# Edits to a minibinder against a C-type lectin domain-containing protein

Our target is the C-type lectin domain-containing protein from Caenogastropoda.

Target sequence: MEHVSYLCVFALLFVAANGQQCRDGWTYDAVRGSCYAIPTGAEGNWAEAMGYCSAMSSELAVIESKGEQDFLVNLINKTKASLVHDKDFWIGAVDILEEGVFIWANRLTQVETYFWGQGQPDNAHGRQGCLRMESELGWAWGDGACSSTEYFICEQEAEGR

Starting minibinder, 92 residues: MSFKSKLKKAKAIREDIKKKGKDLTREELKILLSRYSKLDSIDEKEADKEFDKMWNEARKSTPPGGGPGSDVISPDMAALFILAFIKKNKKK

Backbone model:
């Protein structure tokens, strides 16, 4: 009883001392000041994934540096054993304004740094492309039809920023 | 229209929506969309059909807590809705 209570109090104090990390089940990235989640019980097309993240007061992941890309590759690799299917992971970029020119949808900023896998972007046949981290590309980026059902990564700012 | 100009327009739309400081109803969104669709060559007849379809899909994605008798959409989701709608319903 007191052993469990003491551990819970200690964990809360640790989080408070570090500027309010992430809520339960989310992974903290101290370098970016971000929290990430890969919902293990949810899959969807890109719009459904965006809606799920929005319902959690978050957005589909925005990846702006190699360090962030590497962090999320590691997160995927740690999470895979808990996933039922072998699918890719949606992130927050689409070419909604102009085909072939990607933006971070929730931020309305142009994607400036890409982490394309070998041979990507391919000559996609769809009119709207969405970016995902792809299993066959070592979790590097590929473009896919936004209607495909995939896993996804949610991101929100950590408490204390 | 250049990409830079399209992006500037998108940011202006989102800014305008966020000034309301509250979630938008279906009717509020339709009024905004009607205003912005006049800036692009959108087939109004086809647009009405597509609006109903997209609204129903966006409602599935709306965060919990919309309250009884209220079908609303957040400002961030509304901005994305308008942008997607304009691109999808743009005439050739």
């Amino acid at each position: 009883m007191e052993h469990v209570s003491y551990l819970c109090v200690f964990a809360l104090l640790f989080v408070a001392a570090n500027g309010q990390q992430c809520r339960d089940g989310w992974t903290y990235d101290a370098v970016r000041g971000s929290c990430y989640a890969i919902p293990t019980g949810a899959e969807g097309n890109w719009a459904e994934a965006m809606g799920y993240c929005s319902a959690m007061s978050s957005e589909l992941a925005v990846i702006e540096s190699k360090g962030e890309q590497d962090f999320l590759v590691n997160l995927i690799n740690k999470t895979k054993a808990s996933l039922v299917h072998d699918k890719d992971f949606w992130i927050g970029a689409v070419d909604i304004l102009e085909e072939g020119v990607f933006i971070w949808a929730n931020r309305l900023t142009q994607v400036e740094t890409y982490f394309w896998g070998q041979g990507q972007p391919d000559n996609a046949h769809g009119r709207q492309g969405c970016l995902r981290m792809e299993s066959e590309l070592g979790w590097a980026w590929g473009d896919g039809a936004c209607s495909s059902t995939e896993y996804f990564i949610c991101e929100q700012e950590a408490e204390g920023r | 229209m250049s990409f830079k100009s399209k992006l500037k327009k998108a940011k202006a739309i989102r800014e305008d929506i966020k000034k309301k400081g509250k979630d938008l109803t279906r009717e509020e969104l339709k009024i905004l969309l009607s205003r912005y669709s006049k800036l692009d060559s959108i087939d109004e007849k086809e647009a009405d059909k597509e609006f109903d379809k997209m609204w129903n899909e966006a409602r599935k994605s709306t965060p919990p807590g919309g309250g009884p008798g209220s079908d609303v959409i957040s400002p961030d989701m509304a901005a994305l809705f308008i942008l997607a709608f304009i691109k999808k319903n743009k005439k050739k």

Every structure here, and every gain, loss or flat result in binding, is a computational estimate, not a measurement.

## S70->T

We begin in the binder's loop before helix 4. S70 has no steady contact with the target, and this substitution adds one methyl group while keeping the hydroxyl.

Our calculations indicate that S70->T is neutral toward complex formation with the target. T70 finds no steady contact either. Elsewhere, the binder's R14 keeps its hydrogen bond to the backbone of target N106 but loses the one to R107. A residue that faces no target surface probably has little to offer, so the starting design stays the best design so far.

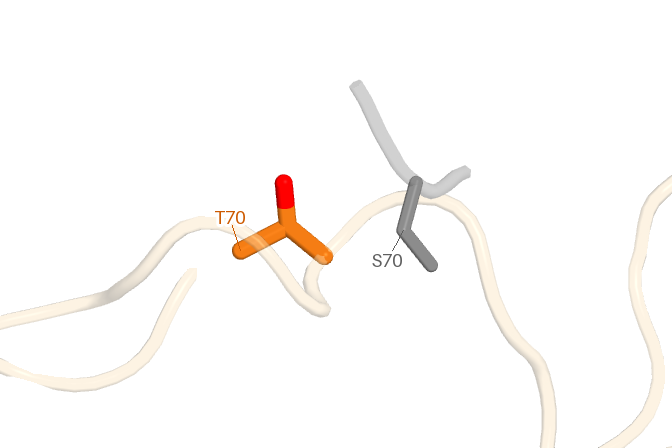
Close-up of S70->T, old side chain gray and new one orange, with the old binder laid onto the new pose and no target residue (blue elsewhere) near enough to be drawn. Each close-up shows one of several predicted models, with close polar atoms joined by dashes; only those that persist from model to model count as bonds in the text.

## F3->Y/L7->A

Now to helix 1, with two substitutions in the starting design. F3 lies against target residues L97, E98, V101, I103 and Q110. One turn along, L7 rests on L97 and L108. Tyrosine keeps the ring but adds a hydroxyl; alanine removes most of the leucine.

Logged F3->Y/L7->A. Predicted affinity for the target: worsened. The model no longer settles on a docking it trusts, so there are no new contacts to read. A likely reason is the lost greasy surface at position 7, but the pair cannot tell us which change matters more. The starting design stays in front.

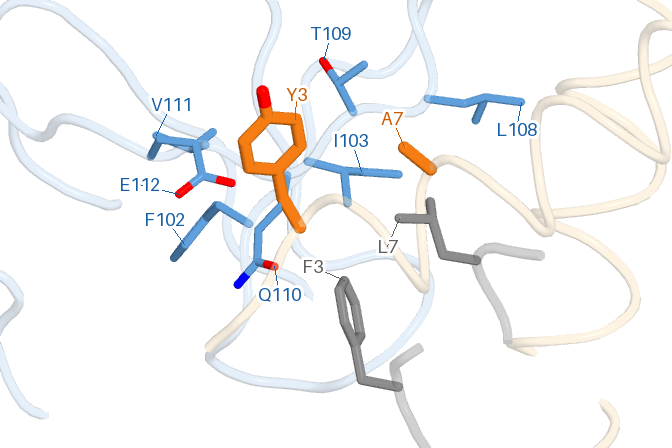
Close-up of F3->Y/L7->A, the variant laid onto the earlier design's pose, with target residues including I103, L108 and Q110.

## K11->R/S61->A

Two more substitutions, on different helices. K11, on helix 1, rests its side chain on target L108. S61, at the end of helix 3, only grazes A47 and E48. Arginine keeps the positive charge; alanine drops a hydroxyl.

With K11->R/S61->A introduced, the predicted affinity of the binder for the target rises. R11 still covers L108 and now also hydrogen-bonds to its backbone. A61 remains a light contact, reaching G51 as well as A47 and E48. R14 loses its bond to the backbone of R107. The new hydrogen bond from R11 may help, though the two changes are not separated. This variant becomes the best design so far, and both substitutions are carried forward.

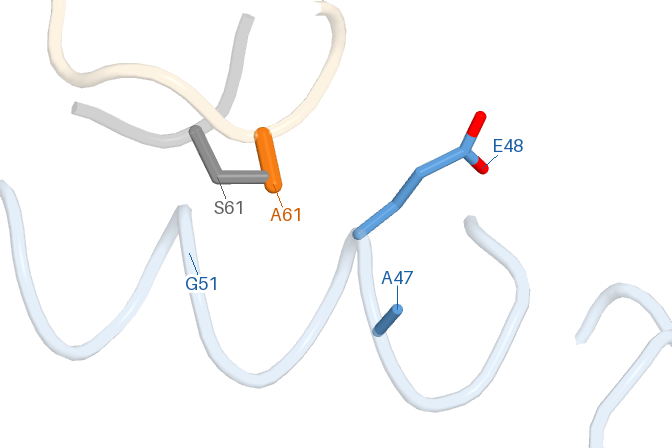
Close-up of S61->A with target residues A47, E48 and G51.

## L7->I/K88->P

Back to L7, still resting on target L97 and L108. Isoleucine has the same size and greasiness but a different branching. The second change is near the end of helix 4, where K88 has no steady target contact.

On the matter of L7->I/K88->P, predicted binding suffers. No dependable pose comes back. Proline is known to disrupt helices, so it may be to blame, but the isoleucine could be as well. The best design so far keeps L7 and K88.

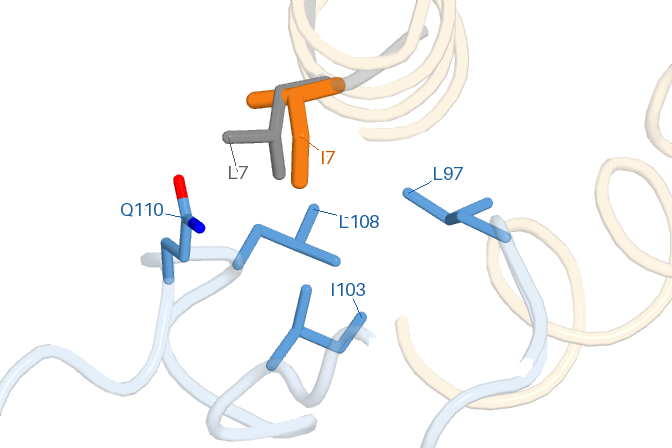
Close-up of L7->I with target residues L97, I103, L108 and Q110.

## R14->Q

One substitution this time, so whatever happens belongs to it. R14, on helix 1, hydrogen-bonds to the backbone of target N106 and lies over N106 and L108. Glutamine is still polar, but shorter and uncharged.

Our calculations indicate that R14->Q disfavors complex formation with the target. The docking becomes unreliable, leaving no contacts for Q14. Our inference is that the shorter side chain cannot replace arginine's combination of reach and hydrogen bonding. R14 stays.

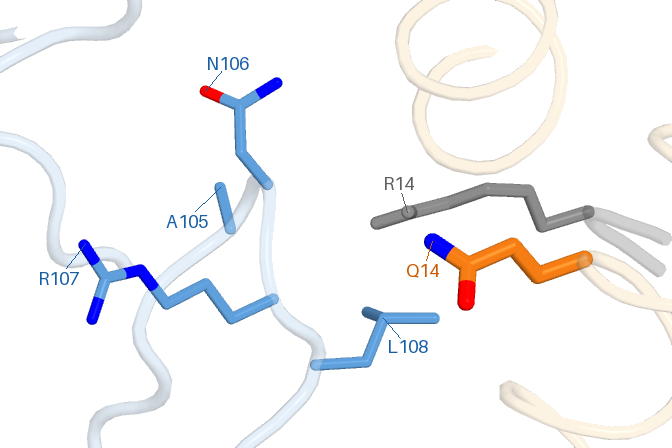
Close-up of R14->Q with target residues A105, N106, R107 and L108.

## L80->A

Over to helix 4. L80 sits against target M50 and A105, both nonpolar. Alanine is nonpolar too, but much smaller.

Logged L80->A. Predicted affinity for the target: worsened. Again the model offers no pose we can rely on. The character of the side chain is unchanged, so the likely cost is its bulk: less greasy surface is available to cover the methionine and alanine. The best design so far is unchanged.

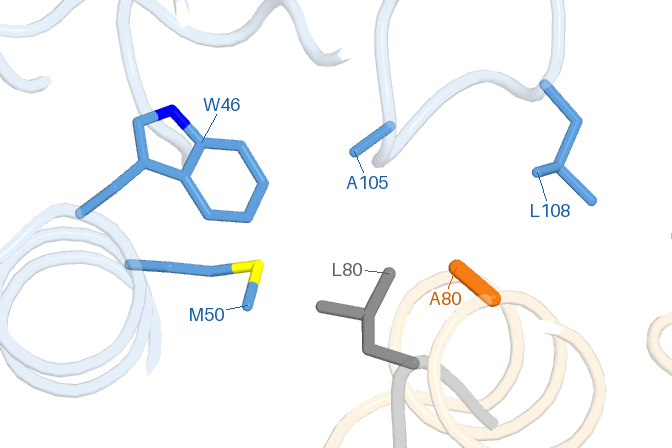
Close-up of L80->A with target residues W46, M50, A105 and L108.

## A61->I/L80->A

The same alanine at position 80, now joined by a larger side chain on helix 3. A61 makes light contact with target A47, E48 and G51, while L80 covers M50 and A105. Could added bulk at one site make up for bulk removed at the other?

With A61->I/L80->A introduced, the predicted affinity of the binder for the target falls. There is no trustworthy docking here either. L80->A lowers predicted binding by itself, so it may account for this result; whether isoleucine at 61 helps or hurts remains open. Neither substitution is kept.

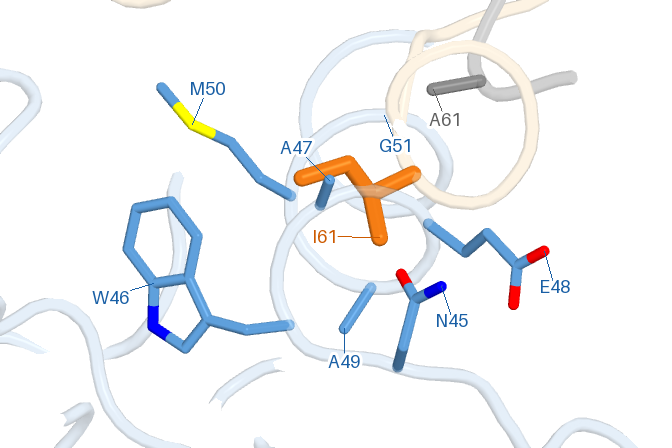
Close-up of A61->I, the variant laid onto the earlier design's pose, with target residues including A47, E48, M50 and G51.

## F3->K

We return to F3, this time alone. In the best design so far it lies against target E98, V101, I103 and Q110. Lysine brings a positive charge, and there is a glutamate nearby.

On the matter of F3->K, predicted binding suffers badly. The model loses its confident pose. The attraction of E98 evidently does not rescue the variant in the calculation; more likely, a charged chain is a poor substitute for an aromatic ring beside V101 and I103. F3 stays.

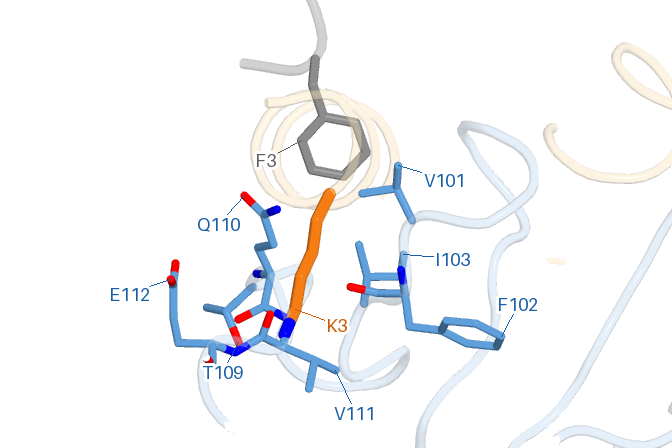
Close-up of F3->K, the variant laid onto the earlier design's pose, with target residues including V101, I103 and Q110.

## A10->S

A much smaller change, also on helix 1. A10 sits against target L97 and L108. Serine is nearly the same size, but it carries a hydroxyl.

Our calculations indicate that A10->S strongly disfavors complex formation with the target. No reliable pose survives. With size almost constant, polarity is the natural suspect: a hydroxyl gains little from two leucines. The best design so far keeps its alanine.

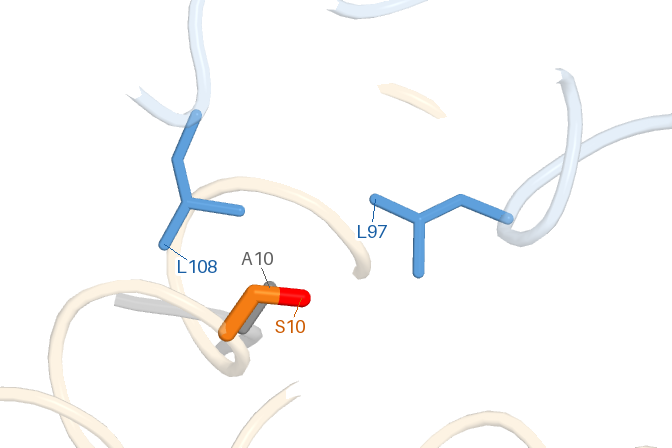
Close-up of A10->S with target residues L97 and L108.

## D76->S

Now the start of helix 4. D76 just brushes target N106. Serine removes the negative charge and leaves a small, neutral, polar side chain.

Logged D76->S. Predicted affinity for the target: improved, by a large margin. The binder shifts in its pose, and S76 hydrogen-bonds to the backbone of N106 while resting on N106 and L108. Around it, R14 regains a hydrogen bond to the backbone of R107, S74 forms one to N106, and M77 reaches W46. Losing the charge probably lets this position sit closer to the target. D76->S is carried forward in the new best design so far.

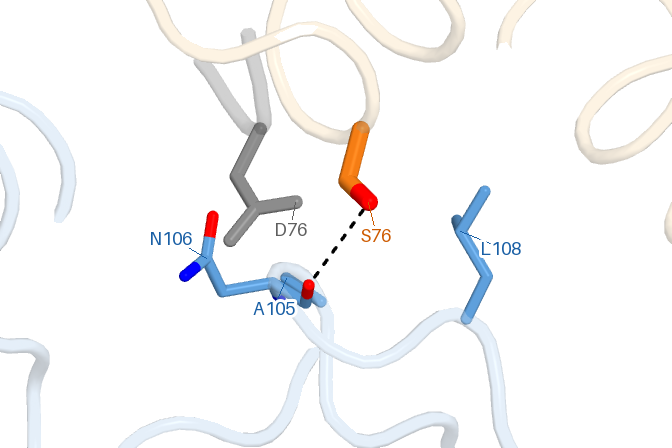
Close-up of D76->S, the old binder laid onto the new pose, with target residues A105, N106 and L108.

## R11->A

With that serine in place, we test R11 by itself. It hydrogen-bonds to the backbone of target L108 and covers its side chain. Alanine can do very little of either.

With R11->A introduced, the predicted affinity of the binder for the target falls. A11 only skims L108. The pose shifts: L7 trades L97 for I103 and T109, R14 swaps its bond to the backbone of R107 for one to N106, and S74 loses its bond to N106. The missing reach and hydrogen bond of arginine are the likely cost. R11 remains.

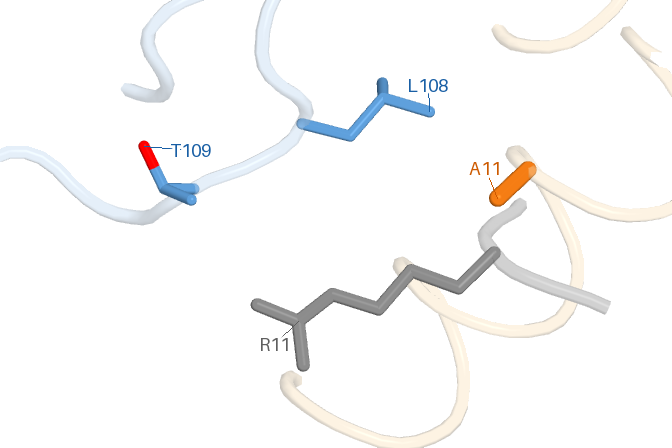
Close-up of R11->A with target residues L108 and T109.

## A10->V/P63->A

Two substitutions again. A10 now rests on target L108 only, and valine would be a modest enlargement. P63, in the loop after helix 3, lies against Y52; alanine is smaller.

On the matter of A10->V/P63->A, predicted binding suffers. V10 still covers L108, but A63 has no steady target contact. Losing the proline's contact with Y52 may contribute, though the valine is not cleared. The best design so far keeps A10 and P63.

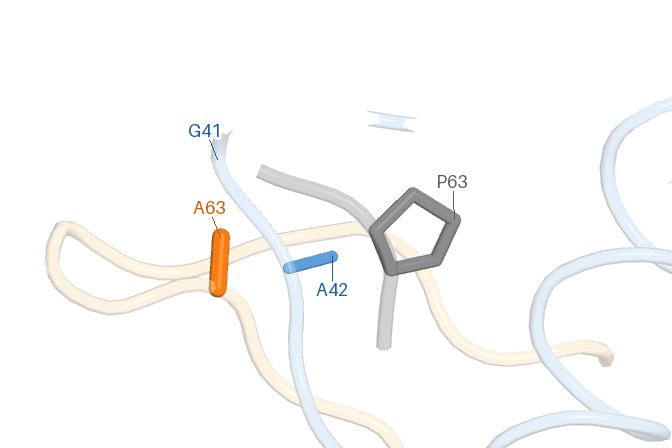
Close-up of P63->A, the old binder laid onto the new pose, with target residues G41 and A42.

## A10->I

Here is a larger greasy side chain at position 10, on its own. The alanine it replaces touches target L108.

Our calculations indicate that A10->I strongly disfavors complex formation with the target. Yet I10 touches more than alanine did, covering both L97 and L108. The pose shifts, though, and P63 loses Y52, S74 loses its hydrogen bond to N106, and S76 loses L108. The extra bulk probably pushes the binder out of a better fit. Alanine stays.

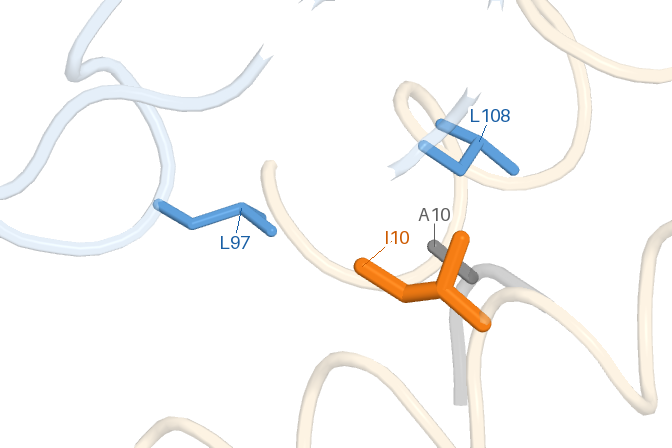
Close-up of A10->I with target residues L97 and L108.

## A10->E/S76->D

This variant puts a negative charge at two positions. A10 touches target L108. S76 hydrogen-bonds to the backbone of N106 and rests on N106 and L108; the second substitution restores the starting aspartate there.

Logged A10->E/S76->D. Predicted affinity for the target: worsened, by a large margin. No dependable docking emerges. Undoing the serine is expected to be costly by itself, given what D76->S gained, so the glutamate's share cannot be read. The best design so far keeps A10 and S76.

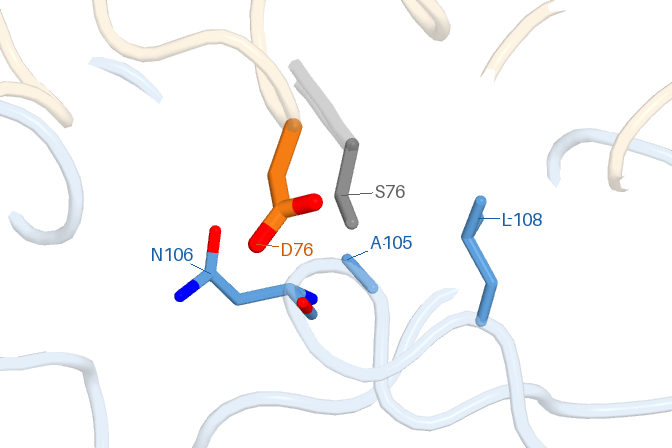
Close-up of S76->D, the variant laid onto the earlier design's pose, with target residues A105, N106 and L108.

## P64->R/S76->Q

Position 76 once more, with a longer neutral side chain, plus a change in the loop after helix 3. P64 rests on target Y52. S76 has the N106 and L108 contacts we have just seen.

With P64->R/S76->Q introduced, the predicted affinity of the binder for the target rises. Q76 still hydrogen-bonds to N106 and covers N106 and L108, while R64 has no steady contact. The pose shifts: E57 hydrogen-bonds to N45, and K60 touches A47 and forms a salt bridge with E48. In exchange, A10 loses L108, P63 loses Y52 and S74 loses N106. The new contacts on helix 3 may outweigh those losses, but the pair does not say which change brings them. Both are carried forward in the new best design so far.

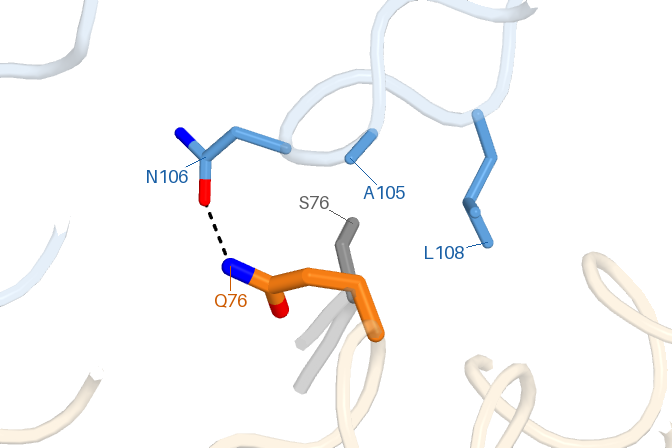
Close-up of S76->Q with target residues A105, N106 and L108.

## F3->S/L80->I

Two greasy positions change together. F3 covers target L97, E98, V101, I103 and Q110, and its backbone hydrogen-bonds to E98. L80 now covers I96, L97, I103, A105 and L108. Serine is small and polar; isoleucine is a close relative of leucine.

On the matter of F3->S/L80->I, predicted binding suffers badly. The model has no pose it trusts. Losing the aromatic ring is a likely contributor, but isoleucine's part is not isolated. F3 and L80 stay.

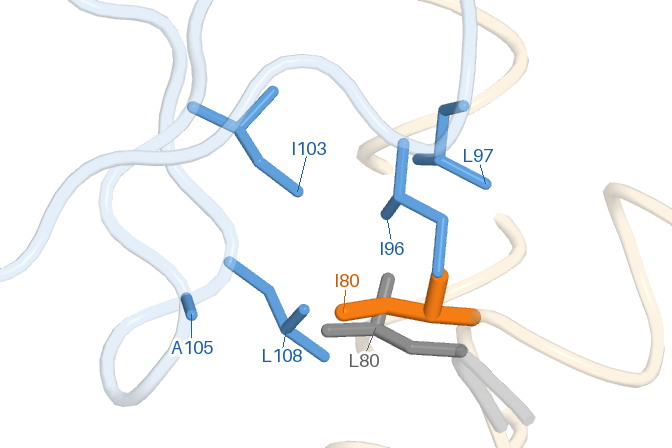
Close-up of L80->I with target residues I96, L97, I103, A105 and L108.

## A79->N

Next door on helix 4, A79 has no steady target contact. Asparagine is larger and polar.

Our calculations indicate that A79->N strongly disfavors complex formation with the target. N79 merely grazes L108. The pose shifts: A10 gains L97 and L108, and R14 gains a hydrogen bond to the backbone of N106, while E57 loses N45 and K60 loses its packing against A47 and E48. These mixed contacts do not explain so large a drop. The alanine is kept.

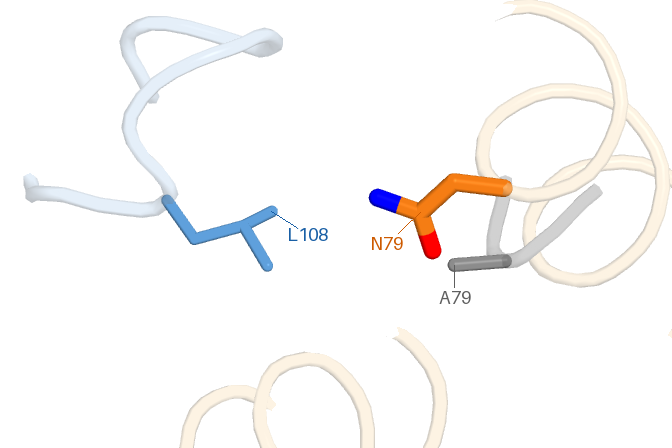
Close-up of A79->N, the old binder laid onto the new pose, with target residue L108.

## The final design

The best design overall is the P64->R/S76->Q variant. It differs from the start by K11->R, S61->A, P64->R and D76->Q, and it is predicted to bind far better.

Final sequence: MSFKSKLKKARAIREDIKKKGKDLTREELKILLSRYSKLDSIDEKEADKEFDKMWNEARKATPRGGGPGSDVISPQMAALFILAFIKKNKKK

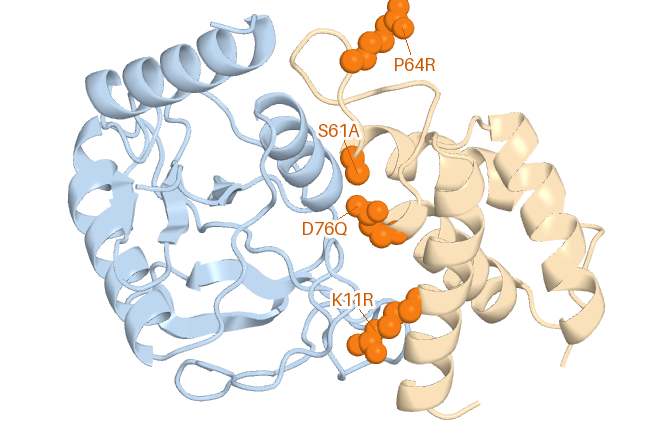
The whole final complex, target in pale blue and binder in pale orange, with the side chains that differ from the start shown as orange spheres.

## What this target wants from a binder

The predictions favor a greasy face on helix 1. Position 3 wants phenylalanine, set among target L97, V101 and I103: lysine alone is far worse, and the pairs containing tyrosine or serine also lose. Position 7 appears to want leucine, though both of its replacements came with partners. Position 10 wants to stay small and nonpolar. Serine and isoleucine each fail badly alone, and the valine and glutamate pairs offer no encouragement.

Beside that face, the predictions favor arginine at 11 and 14, where it reaches backbone around N106 to L108. Alanine at 11 and glutamine at 14 both cost binding. Arginine's edge over lysine at 11 is less certain, because it arrived with S61->A.

On helix 4, position 76 wants a neutral polar side chain facing N106. Serine clearly beats aspartate; glutamine may be better still, but it came with P64->R. Position 80 wants leucine's bulk, since alanine loses, while isoleucine remains unresolved. A79 is best left alone, even without a contact to explain why.

On helix 3, K60 and E57 offer a charged and polar handhold at E48 and N45 in the final model, though neither was tested directly. Above all, the predictions advise against polar or charged groups at positions 3 and 10, extra bulk at 10, and a negative charge at 76.